# Antibody Fv design against an Actinomycetes ACT domain-containing protein

The site on this ACT domain-containing protein from Actinomycetes poses a mixed chemical problem. Its helices present arginine and lysine among polar and small hydrophobic residues, while the adjoining loops offer aliphatic side chains and backbone groups. A binder has to accommodate charge and cover nonpolar surface within the same footprint.

Target sequence: MSLGVAEPDLDVPDCDGPDGDVPERAGRTVTVFTARVVETRGLLARIAVQLNPYDVRELALSLEDNQLQVTVEGNGFDANRVAARLDKIVGVLDVTYS

Starting Fv: VH: EVQLEQSGAELMKPGASVKISCKATGYTYTPNDAEWIKQRPGHSLEWIGEIFVENEEPYYNEKVKGKVTFTADASSNTAYMQLSSLTSEDSAVYYCARDQSQEDYWGQGTTLTVSS VL: DIELTQSPATLSVTPGDSVSLSCRASQSIYLVLHWYQQKSHESPRLLIKYASISLSGIPSRFSGSGSGTDFTLSINSVETEDFGVYFCQQDIEYPFTFGGGTKLDIK

This is the structural model for those sequences.
């Protein structure tokens, strides 16, 4: 689910100072992380605290399918680092993203 | 079965540069994040930073900016750390580590001695 | 940076004693606190992740507790192989940091 549709890729020729570049919501990156999970006590809580720094648009955890999917939106975040951070969580394995 | 093998001990003079390697064998997991940790004699562990081996994206502790450069070779599953402009403060044991879910792997450590 | 303060700095005990090692964080790190053991001339070894989750193969006499800013590693009935230095570590916020360590010595 995307909540940020109202401020999208504004066709706005703005300048915000020395950088000269003002990416709006339209310039934000959306990345979907997928992982396999092993059911353990406290798994959801561990996932939540590690995702706290990020703008999470969707989180789906299926213990029946042993799957986690997290959609993160933001400017300039490093997807490899998010994936590595998730991979360190007890019970989260095989993290990939697209 | 993952094993991290670091390059051997180094004895260096002030002002020189050194490159320490950390090769992983038996590795079957992704993502492949290598961390580097410094331990001076009688001191605690200090996190230097990390590098994602597959695409060589490093992150450095601000305290080591300008001193340390991380590189990696994905084909050989080897991470490297280069220290430049060596001083006696760089004398320490340096560890590489990889931490995944419930698995913890550390190299044997590489002792660097910087003496005049 | 998040500072982790460990106490005591040194703890002298006789095998069979039970001990508790403290780690206090300068700000809340929720449950994201890990405990390592380092014996003389060895690499560190991870014992406990996320305050209380023991890794496979770690003796049951080791346990961890706490959340927020105050964390404890407990060793019930210390054995001779347990002597060494114990470090706490957080990895919720860059840069990752370690505590100063608690040395567990034989009395």
């Amino acid at each position: 689910m995307s909540l940020g549709v109202a401020e999208p890729d504004l066709d706005v020729p703005d300048c915000d100072g020395p950088d000269g570049d003002v990416p709006e919501r339209a310039g934000r990156t959306v990345t979907v992380f997928t992982a396999r999970v092993v059911e353990t006590r406290g798994l959801l809580a561990r996932i939540a605290v590690q995702l706290n720094p990020y703008d999470v648009r969707e989180l789906a955890l299926s213990l029946e399918d042993n799957q986690l999917q997290v959609t993160v939106e933001g400017n300039g975040f490093d997807a490899n680092r998010v994936a590595a951070r998730l991979d360190k969580i007890v019970g989260v394995l095989d993290v990939t993203y697209s | 079965e993952v094993q991290l093998e670091q390059s051997g001990a180094e004895l260096m003079k002030p002002g020189a540069s050194v490159k320490i390697s950390c090769k992983a064998t038996g590795y079957t997991y992704t993502p492949n994040d290598a961390e580097w940790i410094k331990q001076r004699p009688g001191h605690s562990l200090e996190w230097i930073g990390e590098i994602f081996v597959e695409n060589e994206e490093p992150y450095y502790n601000e305290k080591v900016k300008g001193k340390v450069t991380f590189t990696a070779d994905a084909s050989s599953n080897t991470a490297y750390m280069q220290l430049s402009s060596l001083t006696s403060e760089d004398s320490a044991v340096y560890y590489c580590a990889r931490d995944q879910s419930q698995e913890d792997y550390w190299g044997q450590g590489t002792t660097l001695t910087v003496s005049s | 940076d998040i500072e982790l303060t460990q106490s005591p700095a040194t703890l002298s005990v006789t095998p069979g004693d039970s001990v508790s090692l403290s780690c206090r964080a300068s700000q809340s790190i929720y449950l994201v606190l890990h405990w390592y053991q380092q014996k003389s001339h060895e690499s560190p070894r991870l014992l406990i992740k996320y305050a209380s989750i023991s890794l496979s193969g770690i003796p049951s006499r080791f346990s961890g507790s706490g959340s927020g800013t105050d964390f404890t590693l407990s060793i019930n009935s210390v054995e001779t192989e347990d002597f060494g230095v114990y470090f706490c570590q957080q990895d919720i916020e860059y840069p990752f940091t370690f505590g100063g360590g608690t040395k567990l010595d034989i009395k």

All structures and binding outcomes here are computed predictions, and none has been tested by experiment. HC and LC mark the antibody's heavy and light chains, and numbering is sequential along each chain. Each design makes one replacement in the working design, meaning the best so far, and is compared with it.

1. Due to HC N55→D, the predicted interaction is essentially undisturbed. The CDR-H2 asparagine hydrogen-bonds to target N80, and the similarly shaped aspartate does the same, although LC Y50 loses its packing against target Q50. The added charge brings no evident benefit, and N55 stays.

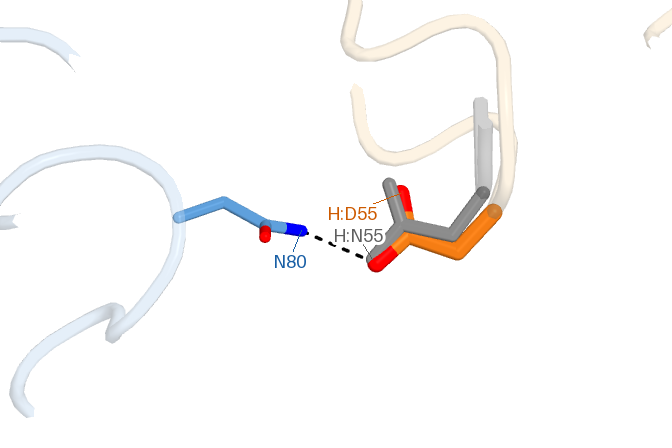
HC N55→D beside target N80, with the old side chain in gray, the new one in orange and target residues in blue. Only one of the repeated predictions is pictured each time, with dashes for its possible hydrogen bonds; the text follows the consensus of the predictions, so the two can differ.

2. With LC I53→F, predicted affinity increases relative to the working design. This CDR-L2 isoleucine rests against target R46 and V90, whereas phenylalanine lies against T40 and V90. The broad ring may cover this loop surface better, enough to outweigh HC P31 losing touch with target A83 and A84. F53 is carried forward.

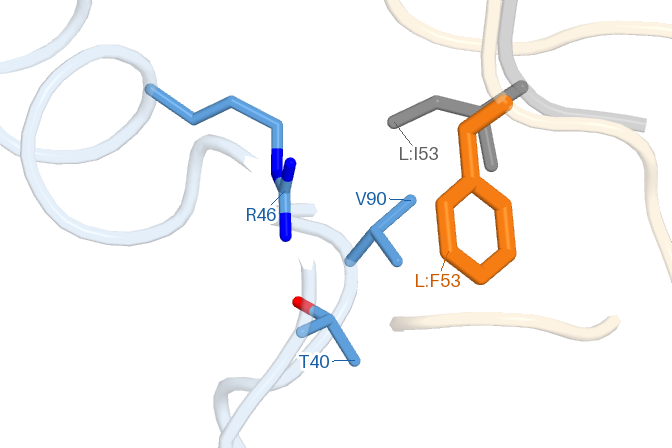
LC I53→F with target T40, R46 and V90.

3. What LC Y30→R produces is much weaker predicted binding. The CDR-L1 tyrosine leans on target V49, and the arginine variant cannot be placed reliably on the target. A flexible, charged chain is probably a poor substitute for a ring against valine, particularly at a site already rich in positive charge. Y30 stays.

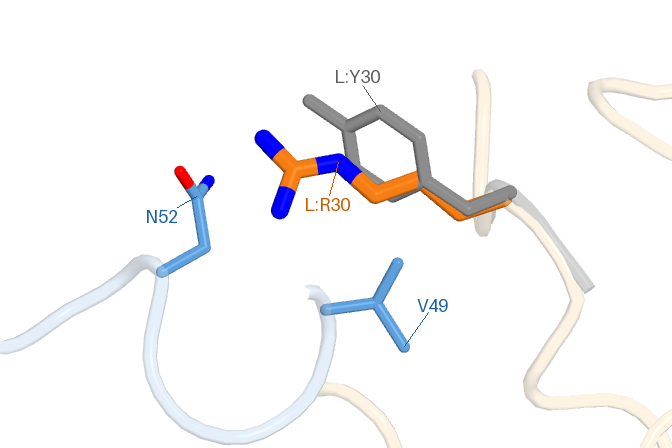
LC Y30→R near target V49 and N52, with the variant laid onto the earlier design's pose.

4. For HC S101→N, predicted affinity is retained at about the working design's level. The CDR-H3 serine makes a backbone-to-backbone hydrogen bond with target D87 and also bonds to the backbone of I89, G91 and V92. Asparagine keeps only the D87 bond but adds contact with target L93. Elsewhere, HC P31 meets target D87 and LC Y50 loses packing against target Q50. The gains and losses appear to cancel, and S101 stays.

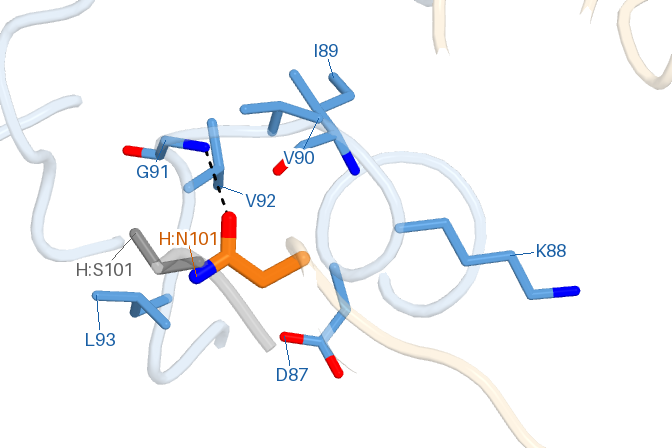
HC S101→N with the target stretch from D87 to L93.

5. Predicted binding by the LC V32→L variant trails far behind that of the working design. The CDR-L1 valine sits against target V49, and with leucine no dependable binding arrangement emerges. Both side chains are hydrophobic, so the likely difficulty is shape: leucine reaches farther into a space that valine may already fill. V32 stays.

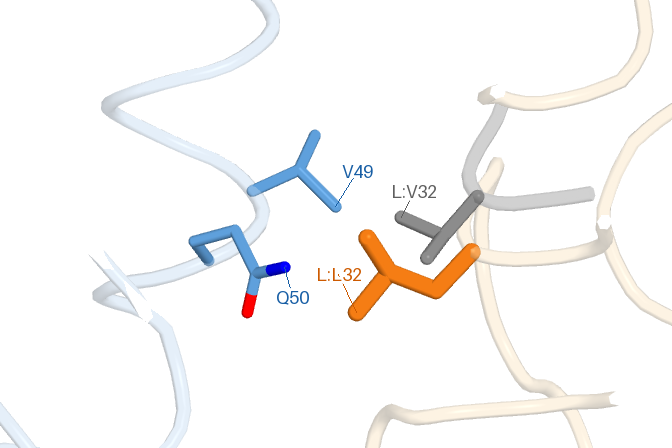
LC V32→L with target V49 and Q50.

6. Due to LC Y50→R, the modelled interaction is severely undermined. This CDR-L2 tyrosine nestles among target R46, Q50, I89 and V90 and hydrogen-bonds to Q50. The arginine variant has no convincing bound position. Losing the ring probably removes a central piece of packing, and a positive charge near target R46 may add to the cost. Y50 stays.

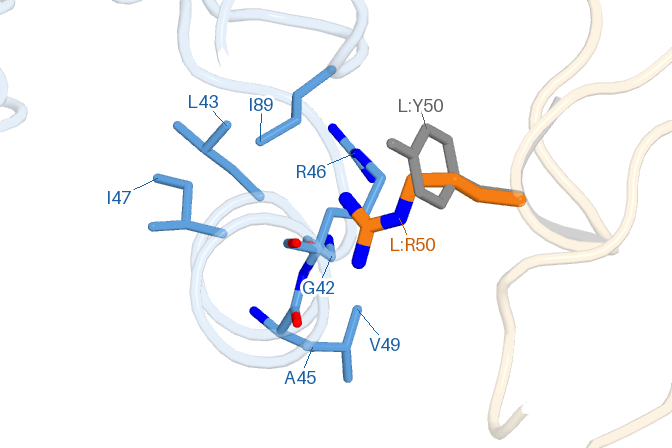
LC Y50→R laid onto the earlier design's pose, with target G42, L43, A45, R46, I47, V49 and I89.

7. With HC F52→I, computed affinity rises above that of the working design. The CDR-H2 phenylalanine touches target N80, R81 and A84, and isoleucine keeps N80 and R81. HC P31 regains target A83 and A84 and HC N55 bonds to target D78, while HC Y59 and LC Y94 lose their packing against target R81. The smaller side chain may let neighboring loops settle more favorably against the target. I52 is carried forward.

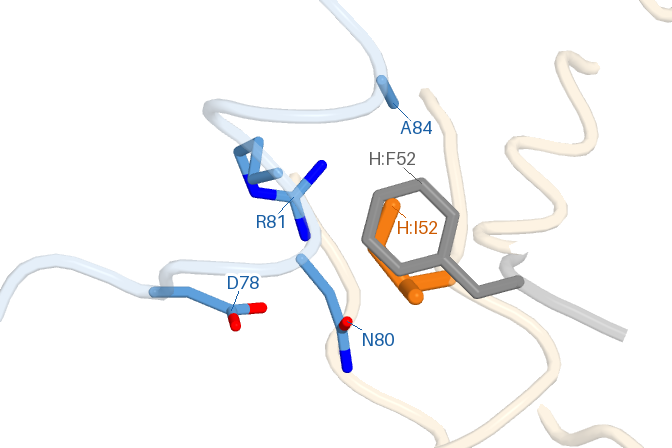
HC F52→I with target D78, N80, R81 and A84.

8. LC V32→E produces far weaker predicted binding. Glutamate keeps valine's contact with target V49 and adds a hydrogen bond to Q50, and HC D99 gains a salt bridge to target K88. However, the bonds from LC Y50 to target Q50 and from HC N55 to target D78 disappear. Burying a carboxylate beside valine is probably costly, and, as with leucine, the longer chain may not fit. V32 stays.

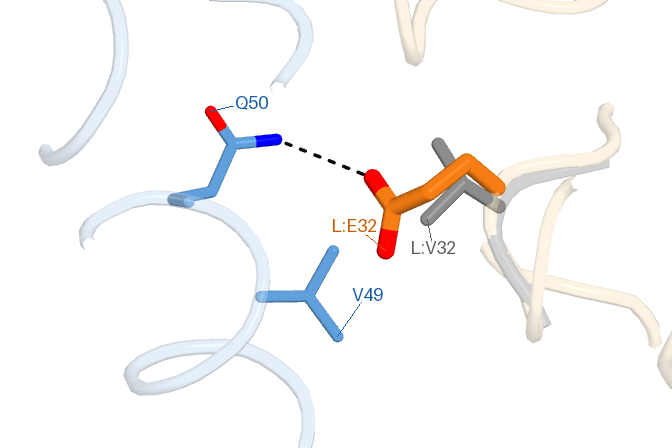
LC V32→E with target V49 and Q50, the old binder laid onto the new pose.

9. For LC D91→Y, predicted affinity is greatly diminished versus the working design. The CDR-L3 aspartate only grazes target Q50 and R85, yet the tyrosine variant yields no trustworthy complex. The old contacts do little to explain this. The ring may be too bulky, or the acid may help offset nearby positive charge. D91 stays.

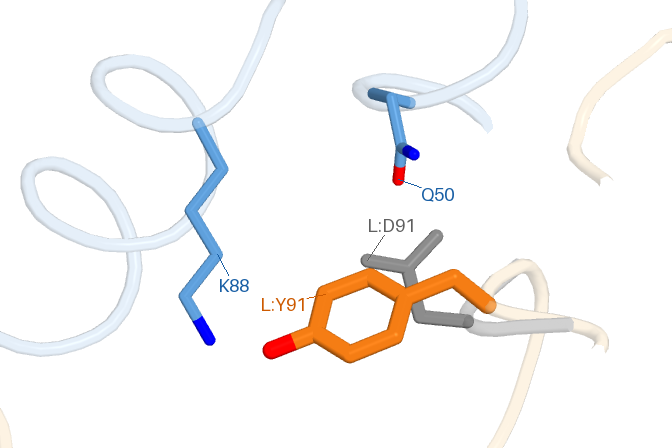
LC D91→Y laid onto the earlier design's pose, with target Q50 and K88.

10. Modelled binding by the HC P58→Q variant falls well short of the working design's. The CDR-H2 proline makes only glancing contact with target R81, but with glutamine the Fv's placement becomes uncertain. So slight a contact cannot account for the loss, which suggests that proline's constrained backbone helps shape the loop. P58 stays.

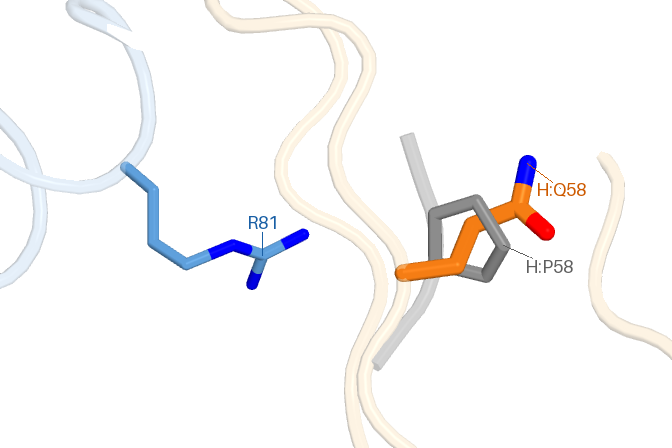
HC P58→Q near target R81, with the variant laid onto the earlier design's pose.

11. Due to HC E50→W, the predicted interaction is badly weakened. This CDR-H2 glutamate forms salt bridges with target R81 and K88, and the tryptophan variant finds no reliable fit. The replacement removes a counter-charge for these basic residues and introduces a large ring, and either change could be responsible. E50 stays.

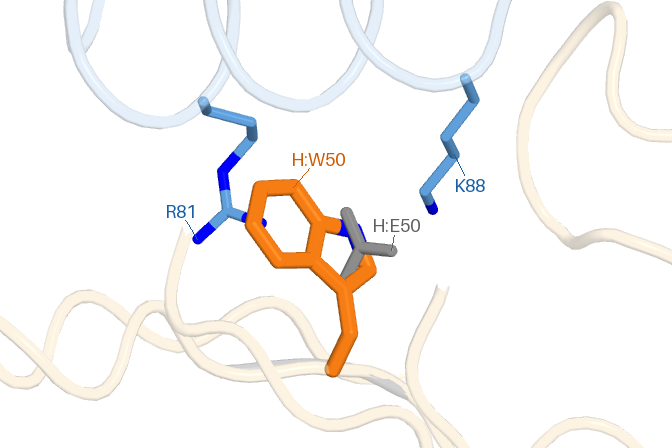
HC E50→W laid onto the earlier design's pose, with target R81 and K88.

12. With HC Q102→I, predicted affinity decreases relative to the working design. Glutamine and isoleucine both lie against target V90 from CDR-H3, so the contacts do not explain the drop. A more hydrophobic side chain is not automatically a better partner for valine, and branching close to the backbone may suit this loop poorly. Q102 stays.

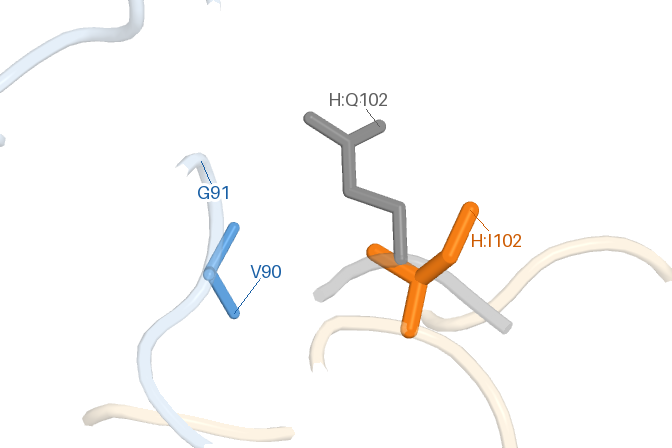
HC Q102→I with target V90 and G91.

13. What LC Y50→L produces is a large loss of predicted binding. Tyrosine contacts target R46, I89 and V90 and hydrogen-bonds to Q50, while the leucine variant has no well-defined bound arrangement. Since neither charged arginine nor nonpolar leucine substitutes, the position seems to need tyrosine's flat ring, its hydroxyl or both. Y50 stays.

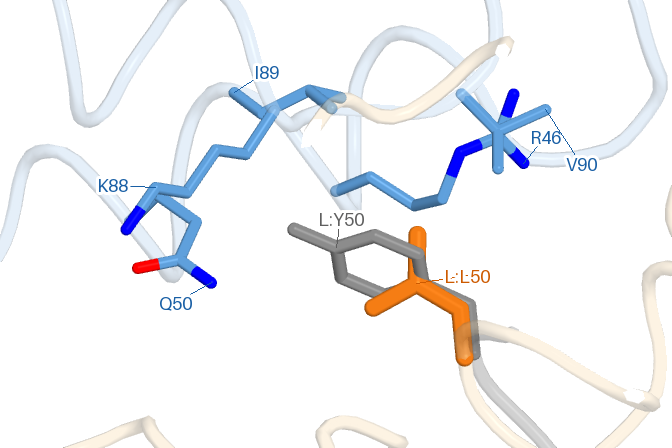
LC Y50→L laid onto the earlier design's pose, with target R46, Q50, K88, I89 and V90.

14. For LC F53→H, computed affinity is sharply diminished. In the current working design, phenylalanine covers target T40, R46 and V90, and the histidine variant cannot be positioned with any certainty. Histidine is aromatic but smaller and more polar. Given that isoleucine also supported a complex, nonpolar surface probably matters more here than aromaticity alone. F53 stays.

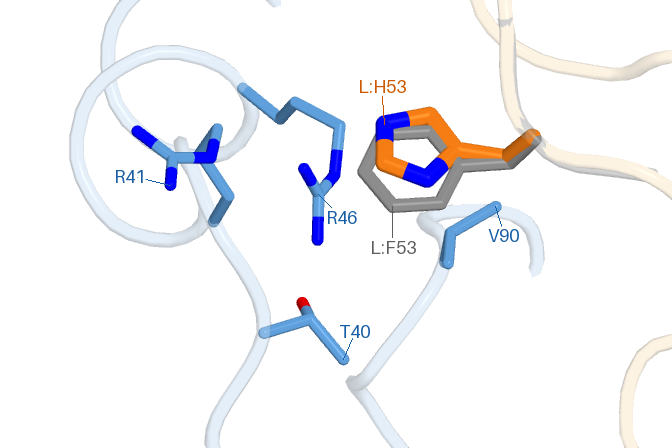
LC F53→H laid onto the earlier design's pose, with target T40, R41, R46 and V90.

15. Predicted binding by the HC Q100→S variant surpasses that of the working design. Both side chains merely brush target D87 and K88, and the differences lie nearby. HC D99 gains a salt bridge to target K88, HC Q102 reaches target L93 and HC N55 settles against target N80. HC P31 loses target A83 and A84, and HC S101 loses its bond to the target I89 backbone. The smaller residue plausibly lets CDR-H3 seat better. S100 is carried forward.

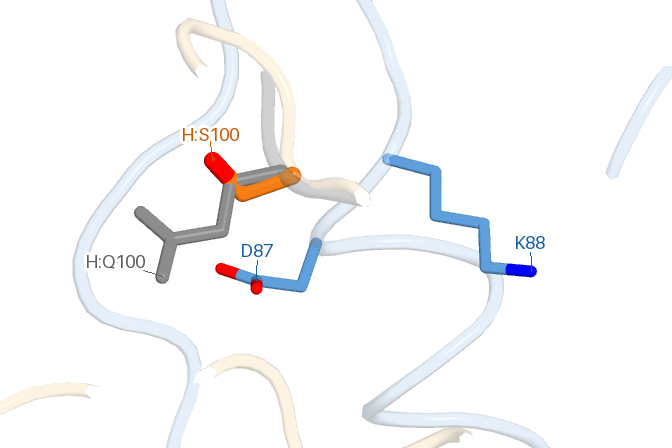
HC Q100→S with target D87 and K88.

16. Due to HC S101→Y, the modelled interaction is heavily undermined. Serine hydrogen-bonds to the backbone of target D87 and V92, and tyrosine trades those bonds for packing against D87 and V90. The Fv shifts, separating LC V32 from target V49 and LC F53 from target T40. Asparagine was tolerated and kept the D87 bond, so the ring is probably too large for this close backbone approach. S101 stays.

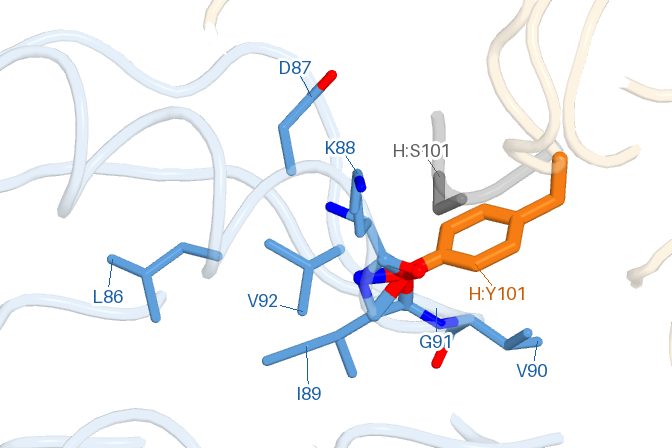
HC S101→Y with the target stretch from L86 to V92.

17. With HC P58→G, predicted affinity drops below that of the working design. Proline's light touch on target R81 is gone, as is the backbone hydrogen bond from neighboring HC E57 to that arginine. New interactions of HC E50 with target K88, and of HC Y59 with target D78 and R81, do not make up the difference. As with glutamine, the result suggests that proline holds CDR-H2 in a useful shape. P58 stays.

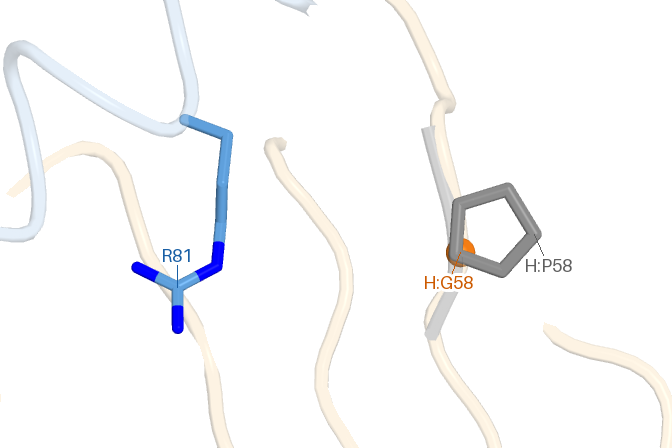
HC P58→G with target R81.

The best design overall is design 15, which combines LC I53→F, HC F52→I and HC Q100→S. Its predicted binding is far better than that of the starting Fv, and its interface is modelled with confidence.

Final Fv: VH: EVQLEQSGAELMKPGASVKISCKATGYTYTPNDAEWIKQRPGHSLEWIGEIIVENEEPYYNEKVKGKVTFTADASSNTAYMQLSSLTSEDSAVYYCARDSSQEDYWGQGTTLTVSS VL: DIELTQSPATLSVTPGDSVSLSCRASQSIYLVLHWYQQKSHESPRLLIKYASFSLSGIPSRFSGSGSGTDFTLSINSVETEDFGVYFCQQDIEYPFTFGGGTKLDIK

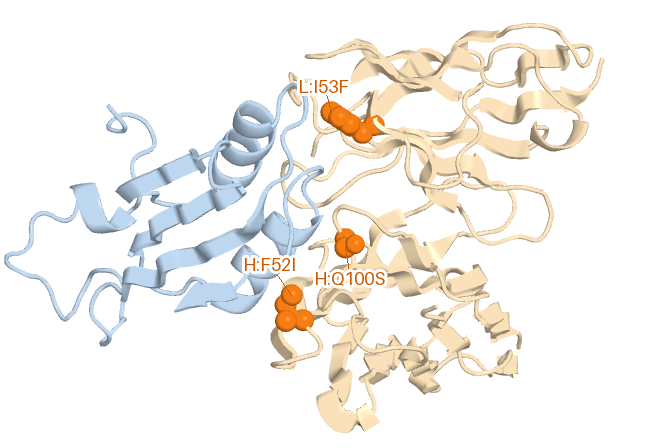
The whole final complex, with the target in pale blue, the binder in pale orange and side chains that differ from the start as orange spheres.

For the target's basic residues, the predictions favor acidic partners. HC D33, E35 and D99 form salt bridges with target K88, and HC E50 pairs with target R81. Of these, only E50 was varied, and a bulky neutral ring there is disfavored.

On the surface formed by target T40, R46, V49, I89 and V90, the predictions favor closely fitted aromatic and nonpolar side chains. LC Y50 supplies a ring and a hydrogen bond to target Q50, LC F53 supplies a broad nonpolar face, and LC Y30 and the compact V32 cover target V49. Charged replacements at LC 30, 32 and 50 fare poorly, as do leucine at 32 or 50 and histidine at 53.

Near target N80 and R81, the models prefer isoleucine to phenylalanine at HC 52. Along target D87 to L93, they favor serine at HC 100, a small polar residue at HC 101 that preserves the backbone bond to D87, and glutamine over isoleucine at HC 102. They also favor keeping HC P58 and LC D91, which hydrogen-bonds to target Q50 in the final model, and avoiding large rings at HC 101 and LC 91.